Student: The target is the flavin reductase like domain-containing protein from Actinoplanes toevensis: MPWWETILTSYPSTVALVASRTAAGEPVGMLVSSFVAVSQTPPMIGFLAATQSSSYAAISAVGRLTVSIPALDQRPVIRSFGRKTADRFASSDFIASHNGLPRLSEGVAWMDATIIDERTYGDHVLVIAAVDAFGTGRRSEPLMYRHGGYGGFAAPAA

The starting minibinder is: SKKKLTKAEREQRQRNELEILALRAQYRRLAEQYEAGKLTDDELQAFVNRIVELAEKYGVPFDEEELKKLPLEEQMEALKKAKEEIIEKIRERN

The two are predicted to dock like this:
């Protein structure tokens, strides 16, 4: 059993939707399970992108992005987005952020950011971005991912 | 003599440094694609747009129309020079 798949089943991950537009204005985006807060002052965030990701290549070329944190009840939106159809951004679930890039209209939180560093580690690029603007949306439990499915945080049972 | 920076001055210096880091990252991606022979028109235009924006913000002369008349190699050199001038202007405001 591959170590990577063994470890991914052992813990929950974040779900974040990273989106941008090409210079021609076409929306592009990707789902990441690796979203992390990197610095409080100045505000910086990070995530990992596969080196072979064509979506990340497009985002990297413009250097600006928006991150959306989906709510638990947005699981269908996220599953639909994950199918990677040509019209995945046509849904009314997306609006323009302050930087003009697509974000989820009904998510828990969003961040507009500018890439300030990229470094390759094996088969992934660690992306560091400075937060330009941010906000919260619905007061809701965030959507979480665990290998094998999406779920949410529950009140402590133990 | 050493003066303590106000909170606002520290925050502005941090924003200035983040802007420098972003511009350098953007140039590095551009240069890597150029050297690999994989630079697309969209990638070049995205960087040119960024340079035009920053040049206006920081008072650096830059003429996009004159840039586009140059062979690509000379465009890359002009963009590198503009990047360096912009970084200098950002640091002068610290």
């Amino acid at each position: 059993m591959p170590w990577w798949e063994t470890i991914l089943t052992s813990y929950p991950s974040t779900v974040a939707l990273v989106a941008s537009r090409t210079a021609a204005g076409e929306p592009v985006g990707m789902l990441v399970s690796s979203f992390v807060a990197v610095s409080q002052t100045p505000p910086m965030i990070g995530f990992l992108a596969a080196t072979q990701s064509s979506s990340y290549a497009a985002i990297s070329a413009v250097g600006r992005l928006t991150v959306s944190i989906p709510a638990l009840d947005q699981r269908p939106v996220i599953r639909s987005f994950g199918r990677k159809t040509a019209d995945r951004f046509a849904s009314s679930d997306f609006i323009a952020s302050h930087n003009g890039l697509p974000r989820l209209s009904e998510g828990v939180a969003w961040m507009d950011a500018t890439i300030i560093d990229e470094r390759t580690y094996g088969d992934h690029v660690l992306v560091i971005a400075a937060v330009d603007a941010f906000g919260t949306g619905r007061r809701s439990e965030p959507l979480m991912y665990r290998h094998g499915g999406y779920g949410g945080f529950a009140a402590p049972a133990a | 003599s050493k003066k303590k920076l106000t909170k606002a001055e520290r925050e502005q210096r941090q924003r200035n440094e983040l802007e420098i880091l972003a511009l350098r990252a953007q140039y590095r991606r551009l240069a890597e694609q150029y050297e690999a022979g994989k630079l697309t028109d969209d990638e070049l235009q995205a960087f040119v747009n960024r340079i035009v924006e920053l040049a206006e913000k920081y008072g650096v002369p830059f003429d996009e129309e004159e840039l586009k008349k140059l062979p690509l190699e000379e465009q890359m050199e002009a963009l590198k020079k503009a990047k360096e001038e912009i970084i200098e202007k950002i640091r002068e405001r610290n």

All structures and effects on binding here are computed predictions, not measurements.

The first mutation is binder A46->G, in helix 2, with no reliable starting contacts to go on. Is this mutant expected to bind worse?

Tutor: Yes, worse. Neither version has a dependable placement on the target, so contacts cannot explain it. Glycine may destabilize the helix.

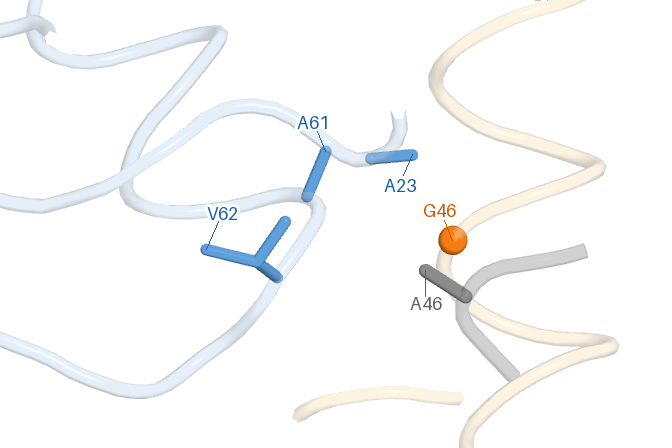
Binder A46->G, with the old residue gray, the new one orange and target A23, A61 and V62 blue. The close-ups each come from a single predicted structure, whose polar contacts are dashed; a bond that most other predictions lack is treated as absent in the text.

Student: Say whether R28->A, in helix 1 of the still unplaced starting design, raises predicted binding.

Tutor: It doesn't; it lowers it. The placement stays uncertain, and so does the cause.

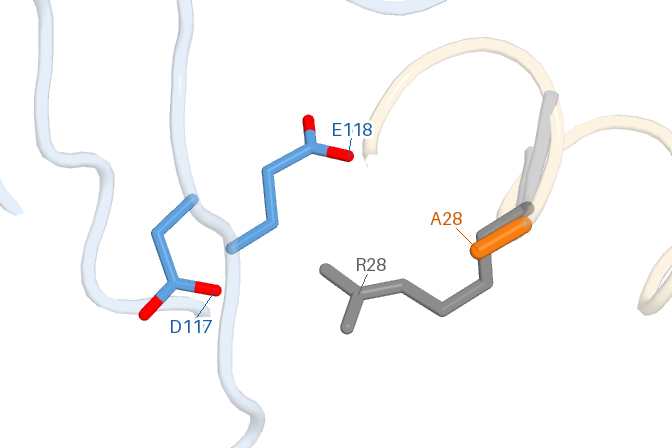
Binder R28->A with target D117 and E118.

Student: Statement: A22->V + R28->S + R29->Q, all in helix 1 with unknown contacts, would impair recognition. True?

Tutor: True, predicted recognition is impaired. There is still no trustworthy interface to explain why.

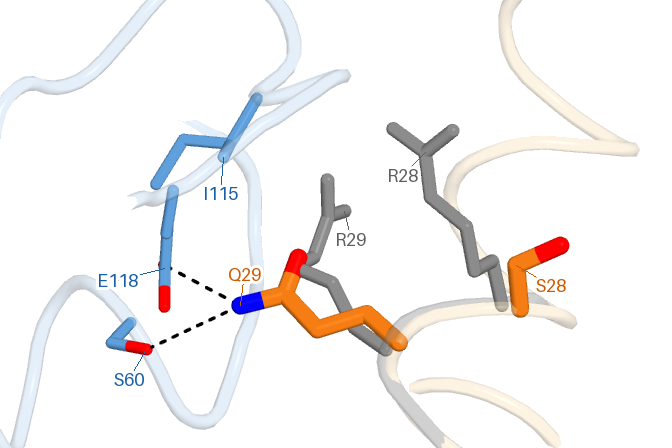
Binder R28->S + R29->Q with target S60, I115 and E118, the old binder overlaid on the new pose.

Student: Is R28->Q + D42->N, again at positions without established partners, expected to bind worse?

Tutor: Yes, worse, with no settled pose to interpret. The starting design remains the running best.

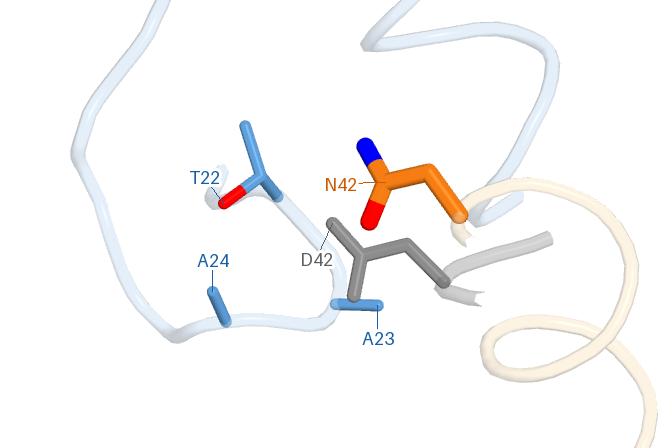
Binder D42->N with target T22, A23 and A24.

Student: Say whether L54->Y, replacing a helix 2 leucine whose contacts are unknown, raises predicted binding.

Tutor: It does, greatly, and becomes the running best. The binder now docks in a defined way, yet its Y54 only grazes target R64. That hardly explains the gain; perhaps tyrosine steadies the binder's own helices.

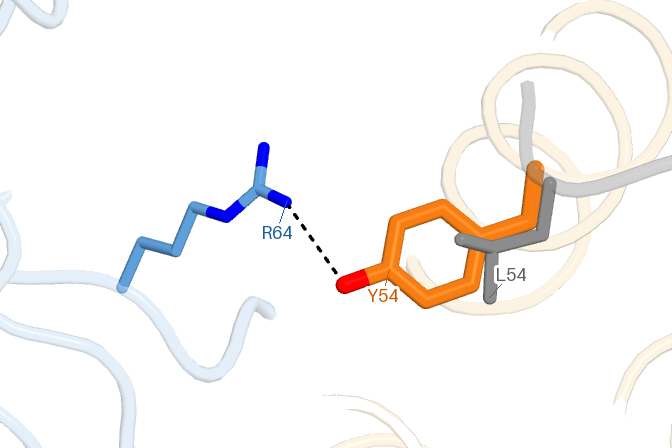
Binder L54->Y with target R64.

Student: In that design, binder R29 hydrogen-bonds to target S60, and binder Q45 rests against target A23. Is it true that R29->E + Q45->L would impair recognition?

Tutor: True, predicted recognition is badly impaired, and the defined pose is lost. Reversing the charge at 29 may be responsible, but the leucine could contribute.

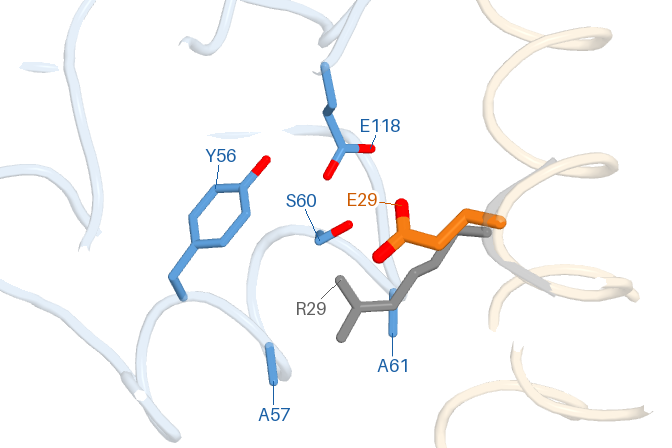
Binder R29->E overlaid on the earlier pose, with target A57, S60 and E118.

Student: R29->F + E53->H replaces that same arginine and a glutamate salt-bridged to target R64. Is it expected to bind worse?

Tutor: Yes, far worse, with no reliable docking. Phenylalanine cannot make the hydrogen bond and histidine lacks the negative charge, so either loss could matter.

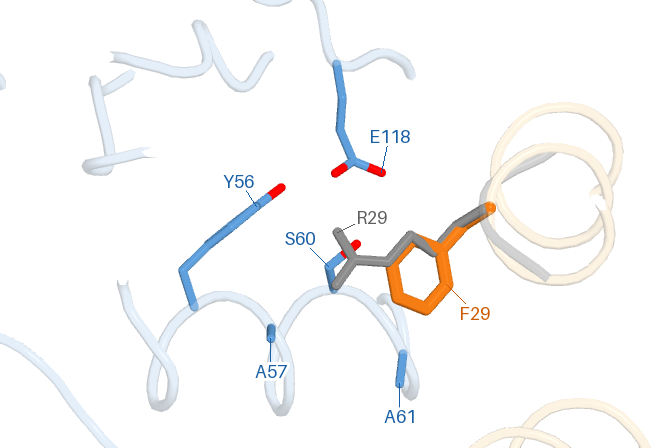
Binder R29->F overlaid on the earlier pose, with target A57, S60 and E118.

Student: Say whether Q14->D + R29->K + E53->Y raises predicted binding. The old residues contact target P42, S60 and R64, respectively.

Tutor: It doesn't; it lowers it sharply, leaving the placement uncertain. Keeping a positive charge at 29 is not enough in this combination, which also removes the acidic partner of target R64.

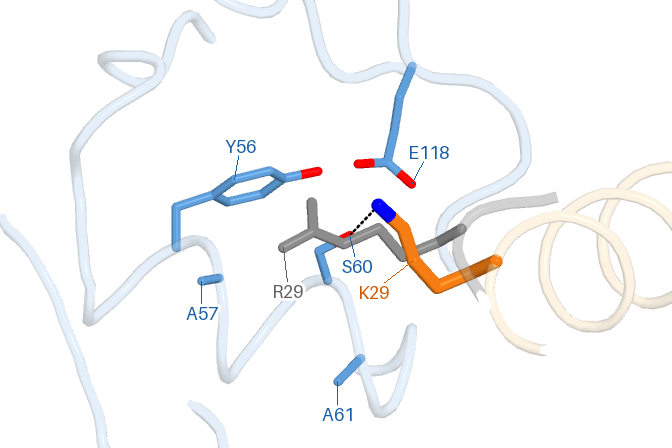
Binder R29->K with target A57, S60 and E118.

Student: Binder Q14 lies against target P42, binder A22 skims target T114, I115 and I116, and binder E43 meets target A61. Statement: Q14->W + A22->L + E43->T would impair recognition. True?

Tutor: True, severely, in the prediction. No convincing pose remains. Larger side chains at 14 or 22 might crowd the interface, though neither is tested alone.

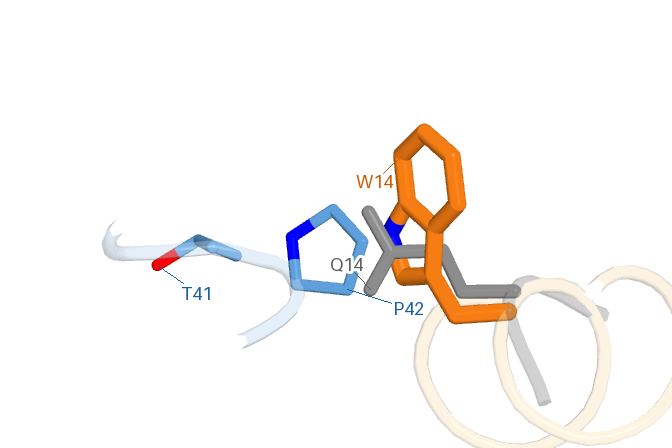
Binder Q14->W overlaid on the earlier pose, with target T41 and P42.

Student: Is R29->E + A46->R expected to bind worse? The original arginine bonds to target S60, and the alanine sits against target V62.

Tutor: Yes, far worse, and the docking becomes unreliable. Besides the charge reversal at 29, a long, charged residue may fit poorly where alanine meets valine.

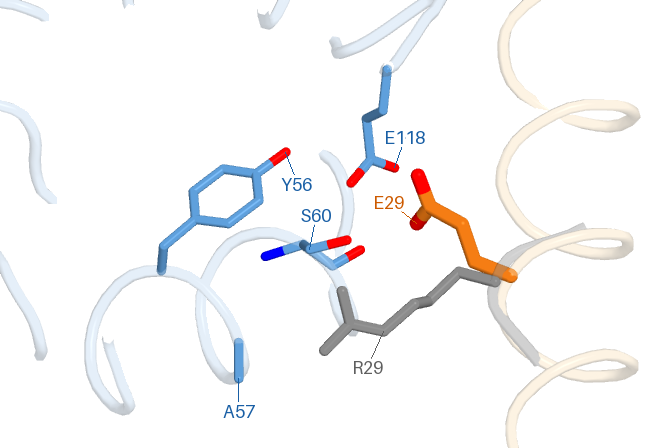
Binder R29->E overlaid on the earlier pose, with target Y56, S60 and E118.

Student: Say whether K4->G + A25->V + Q33->R raises predicted binding. Binder A25 touches target I116, while the other two make no lasting contact.

Tutor: It does, and all three enter the running best. Binder V25 spreads over target strand residues I115, I116, D117 and E118, and binder R28 gains a hydrogen bond to the backbone of target E118. Binder G4 and R33 have no steady partners, so valine's fuller packing is a plausible, though unisolated, cause.

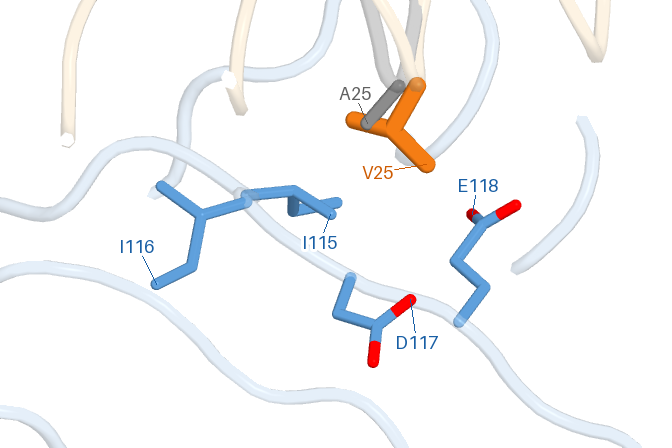
Binder A25->V with target I115, I116, D117 and E118.

Student: Binder L18 contacts target P42, I116 and A130, and binder L21 also meets that isoleucine. Statement: L18->F + L21->A would impair recognition. True?

Tutor: Not true; predicted recognition improves, making this the running best. Both positions keep their partners, and binder F18 also reaches target M44. The ring may fill this hydrophobic patch better, with alanine perhaps making room. Binder R29 now leans on target A57 but loses its hydrogen bond to target S60 and a salt bridge to target E118, so those bonds appear dispensable here.

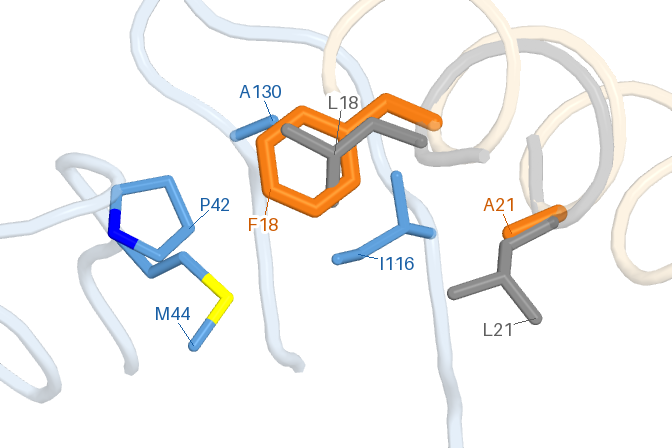
Binder L18->F + L21->A with target P42, M44, I116 and A130.

Student: F18->Y adds a hydroxyl to the ring in that patch. Is it expected to bind worse?

Tutor: Yes, worse. The ring keeps its neighbours, but binder R28 loses a salt bridge to target D117, and binder R29 leaves target A57. Burying a polar group among nonpolar residues is probably costly.

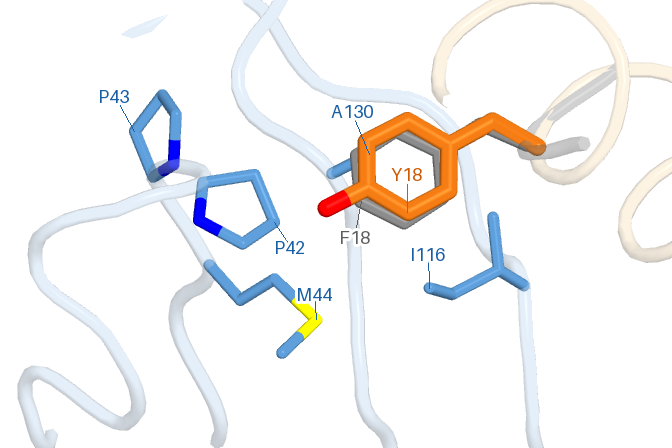
Binder F18->Y with target P42, M44, I116 and A130.

Student: Say whether Q14->E + A46->F raises predicted binding. The glutamine touches target P42, and the alanine target A61 and V62.

Tutor: It doesn't; it lowers it. Binder E14 stays on target P42, while binder F46 meets target A23 and V62. Binder D42 and E43 gain packing on the target's A23 loop, but binder V25 loses target I115 and D117, and binder Q26 loses its bond to the backbone of target A61. The bulky ring may tilt the binder.

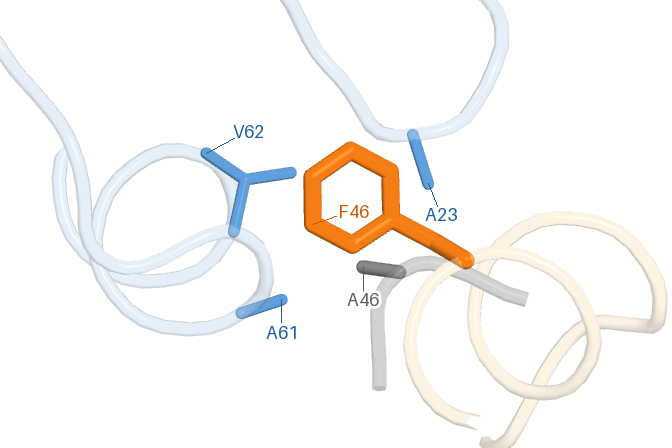
Binder A46->F with target A23, A61 and V62.

Student: Binder V25 covers target I115 through E118, binder R29 meets target A57 and S60, and binder D42 brushes target T22, A23 and A24. Is it true that V25->L + R29->A + D42->N would impair recognition?

Tutor: True, predicted recognition falls steeply, with no clear placement left. Leucine may be too large against the strand, or shortening the arginine may remove useful packing.

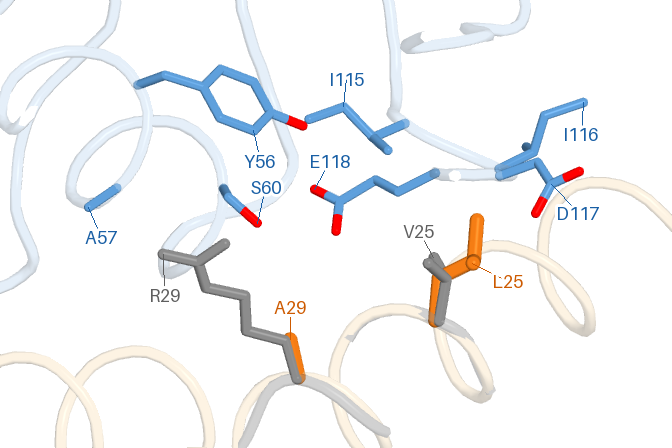
Binder V25->L + R29->A overlaid on the earlier pose, with target A57, S60 and I115 through E118.

Student: Is K7->P + D42->L expected to bind worse? The lysine has no stable target contact, and the aspartate only skims the target's T22 to A24 loop.

Tutor: No, about equally, so the running best stays. Binder L42 settles against target A24, while binder R29 loses target A57, possibly an even trade.

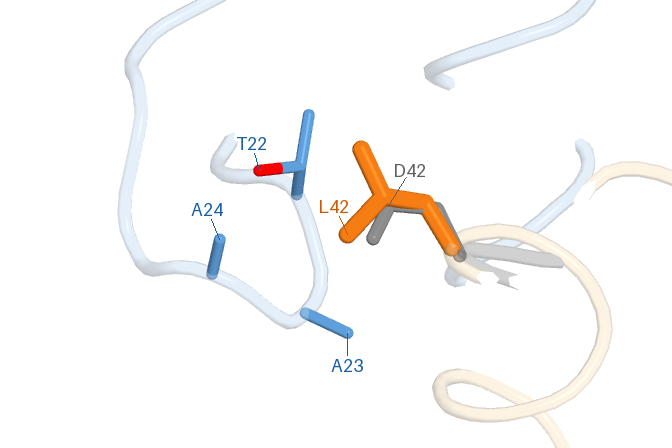
Binder D42->L with target T22, A23 and A24.

Student: Say whether D42->L alone, at that same glancing contact, raises predicted binding.

Tutor: It doesn't; predicted binding is flat, and the mutation is not kept. Leucine contacts target A23 and A24, and binder R29 again loses target A57. Extra hydrophobic surface seems to offer little here.

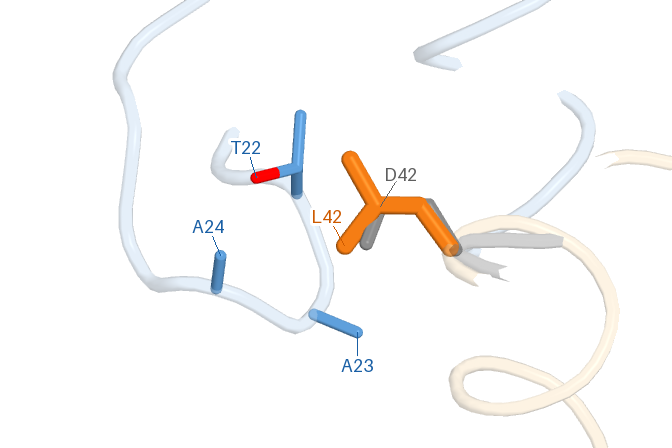
Binder D42->L alone, with target T22, A23 and A24.

Student: Which design is best overall?

Tutor: The one carrying K4->G + L18->F + L21->A + A25->V + Q33->R + L54->Y. It has a confidently modelled interface and far better predicted binding than the start: SKKGLTKAEREQRQRNEFEIAALRVQYRRLAERYEAGKLTDDELQAFVNRIVEYAEKYGVPFDEEELKKLPLEEQMEALKKAKEEIIEKIRERN

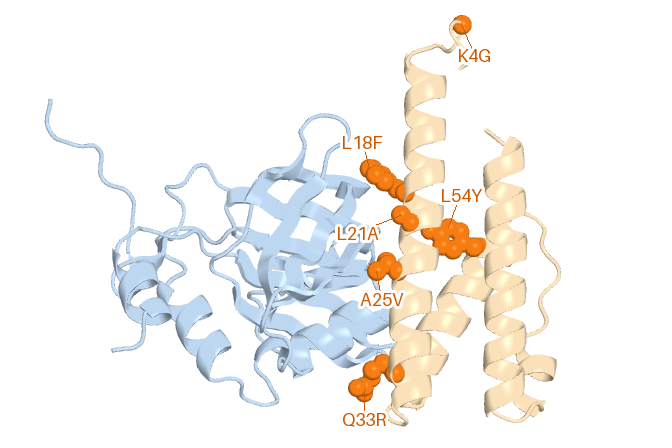
The final complex, with the target pale blue, the binder pale orange and side chains differing from the start as orange spheres.

Student: What does this target want from a binder?

Tutor: On binder helix 1, the predictions favor well-fitted nonpolar side chains around target I116: phenylalanine at 18, alanine at 21 and valine at 25. Polar residues flank them. Binder Q14 lies on target P42, binder Q26 bonds to the backbone of target A61 and V62, binder R28 pairs with target D117, and binder R29 covers target A57 and S60.

On helix 2, they favor a small alanine at 46 against target A61 and V62, glutamate at 53 opposite target R64, and tyrosine at 54, whose benefit may be indirect. Binder R50 bonds to the backbone of target V62, despite sitting near the like charge of target R64.

They disfavor tyrosine at binder position 18 and glycine at 46. Bulk at 46, leucine at 22 or 25, and replacing binder Q14, R29 or E53 also look risky, though that evidence comes only from combined mutations.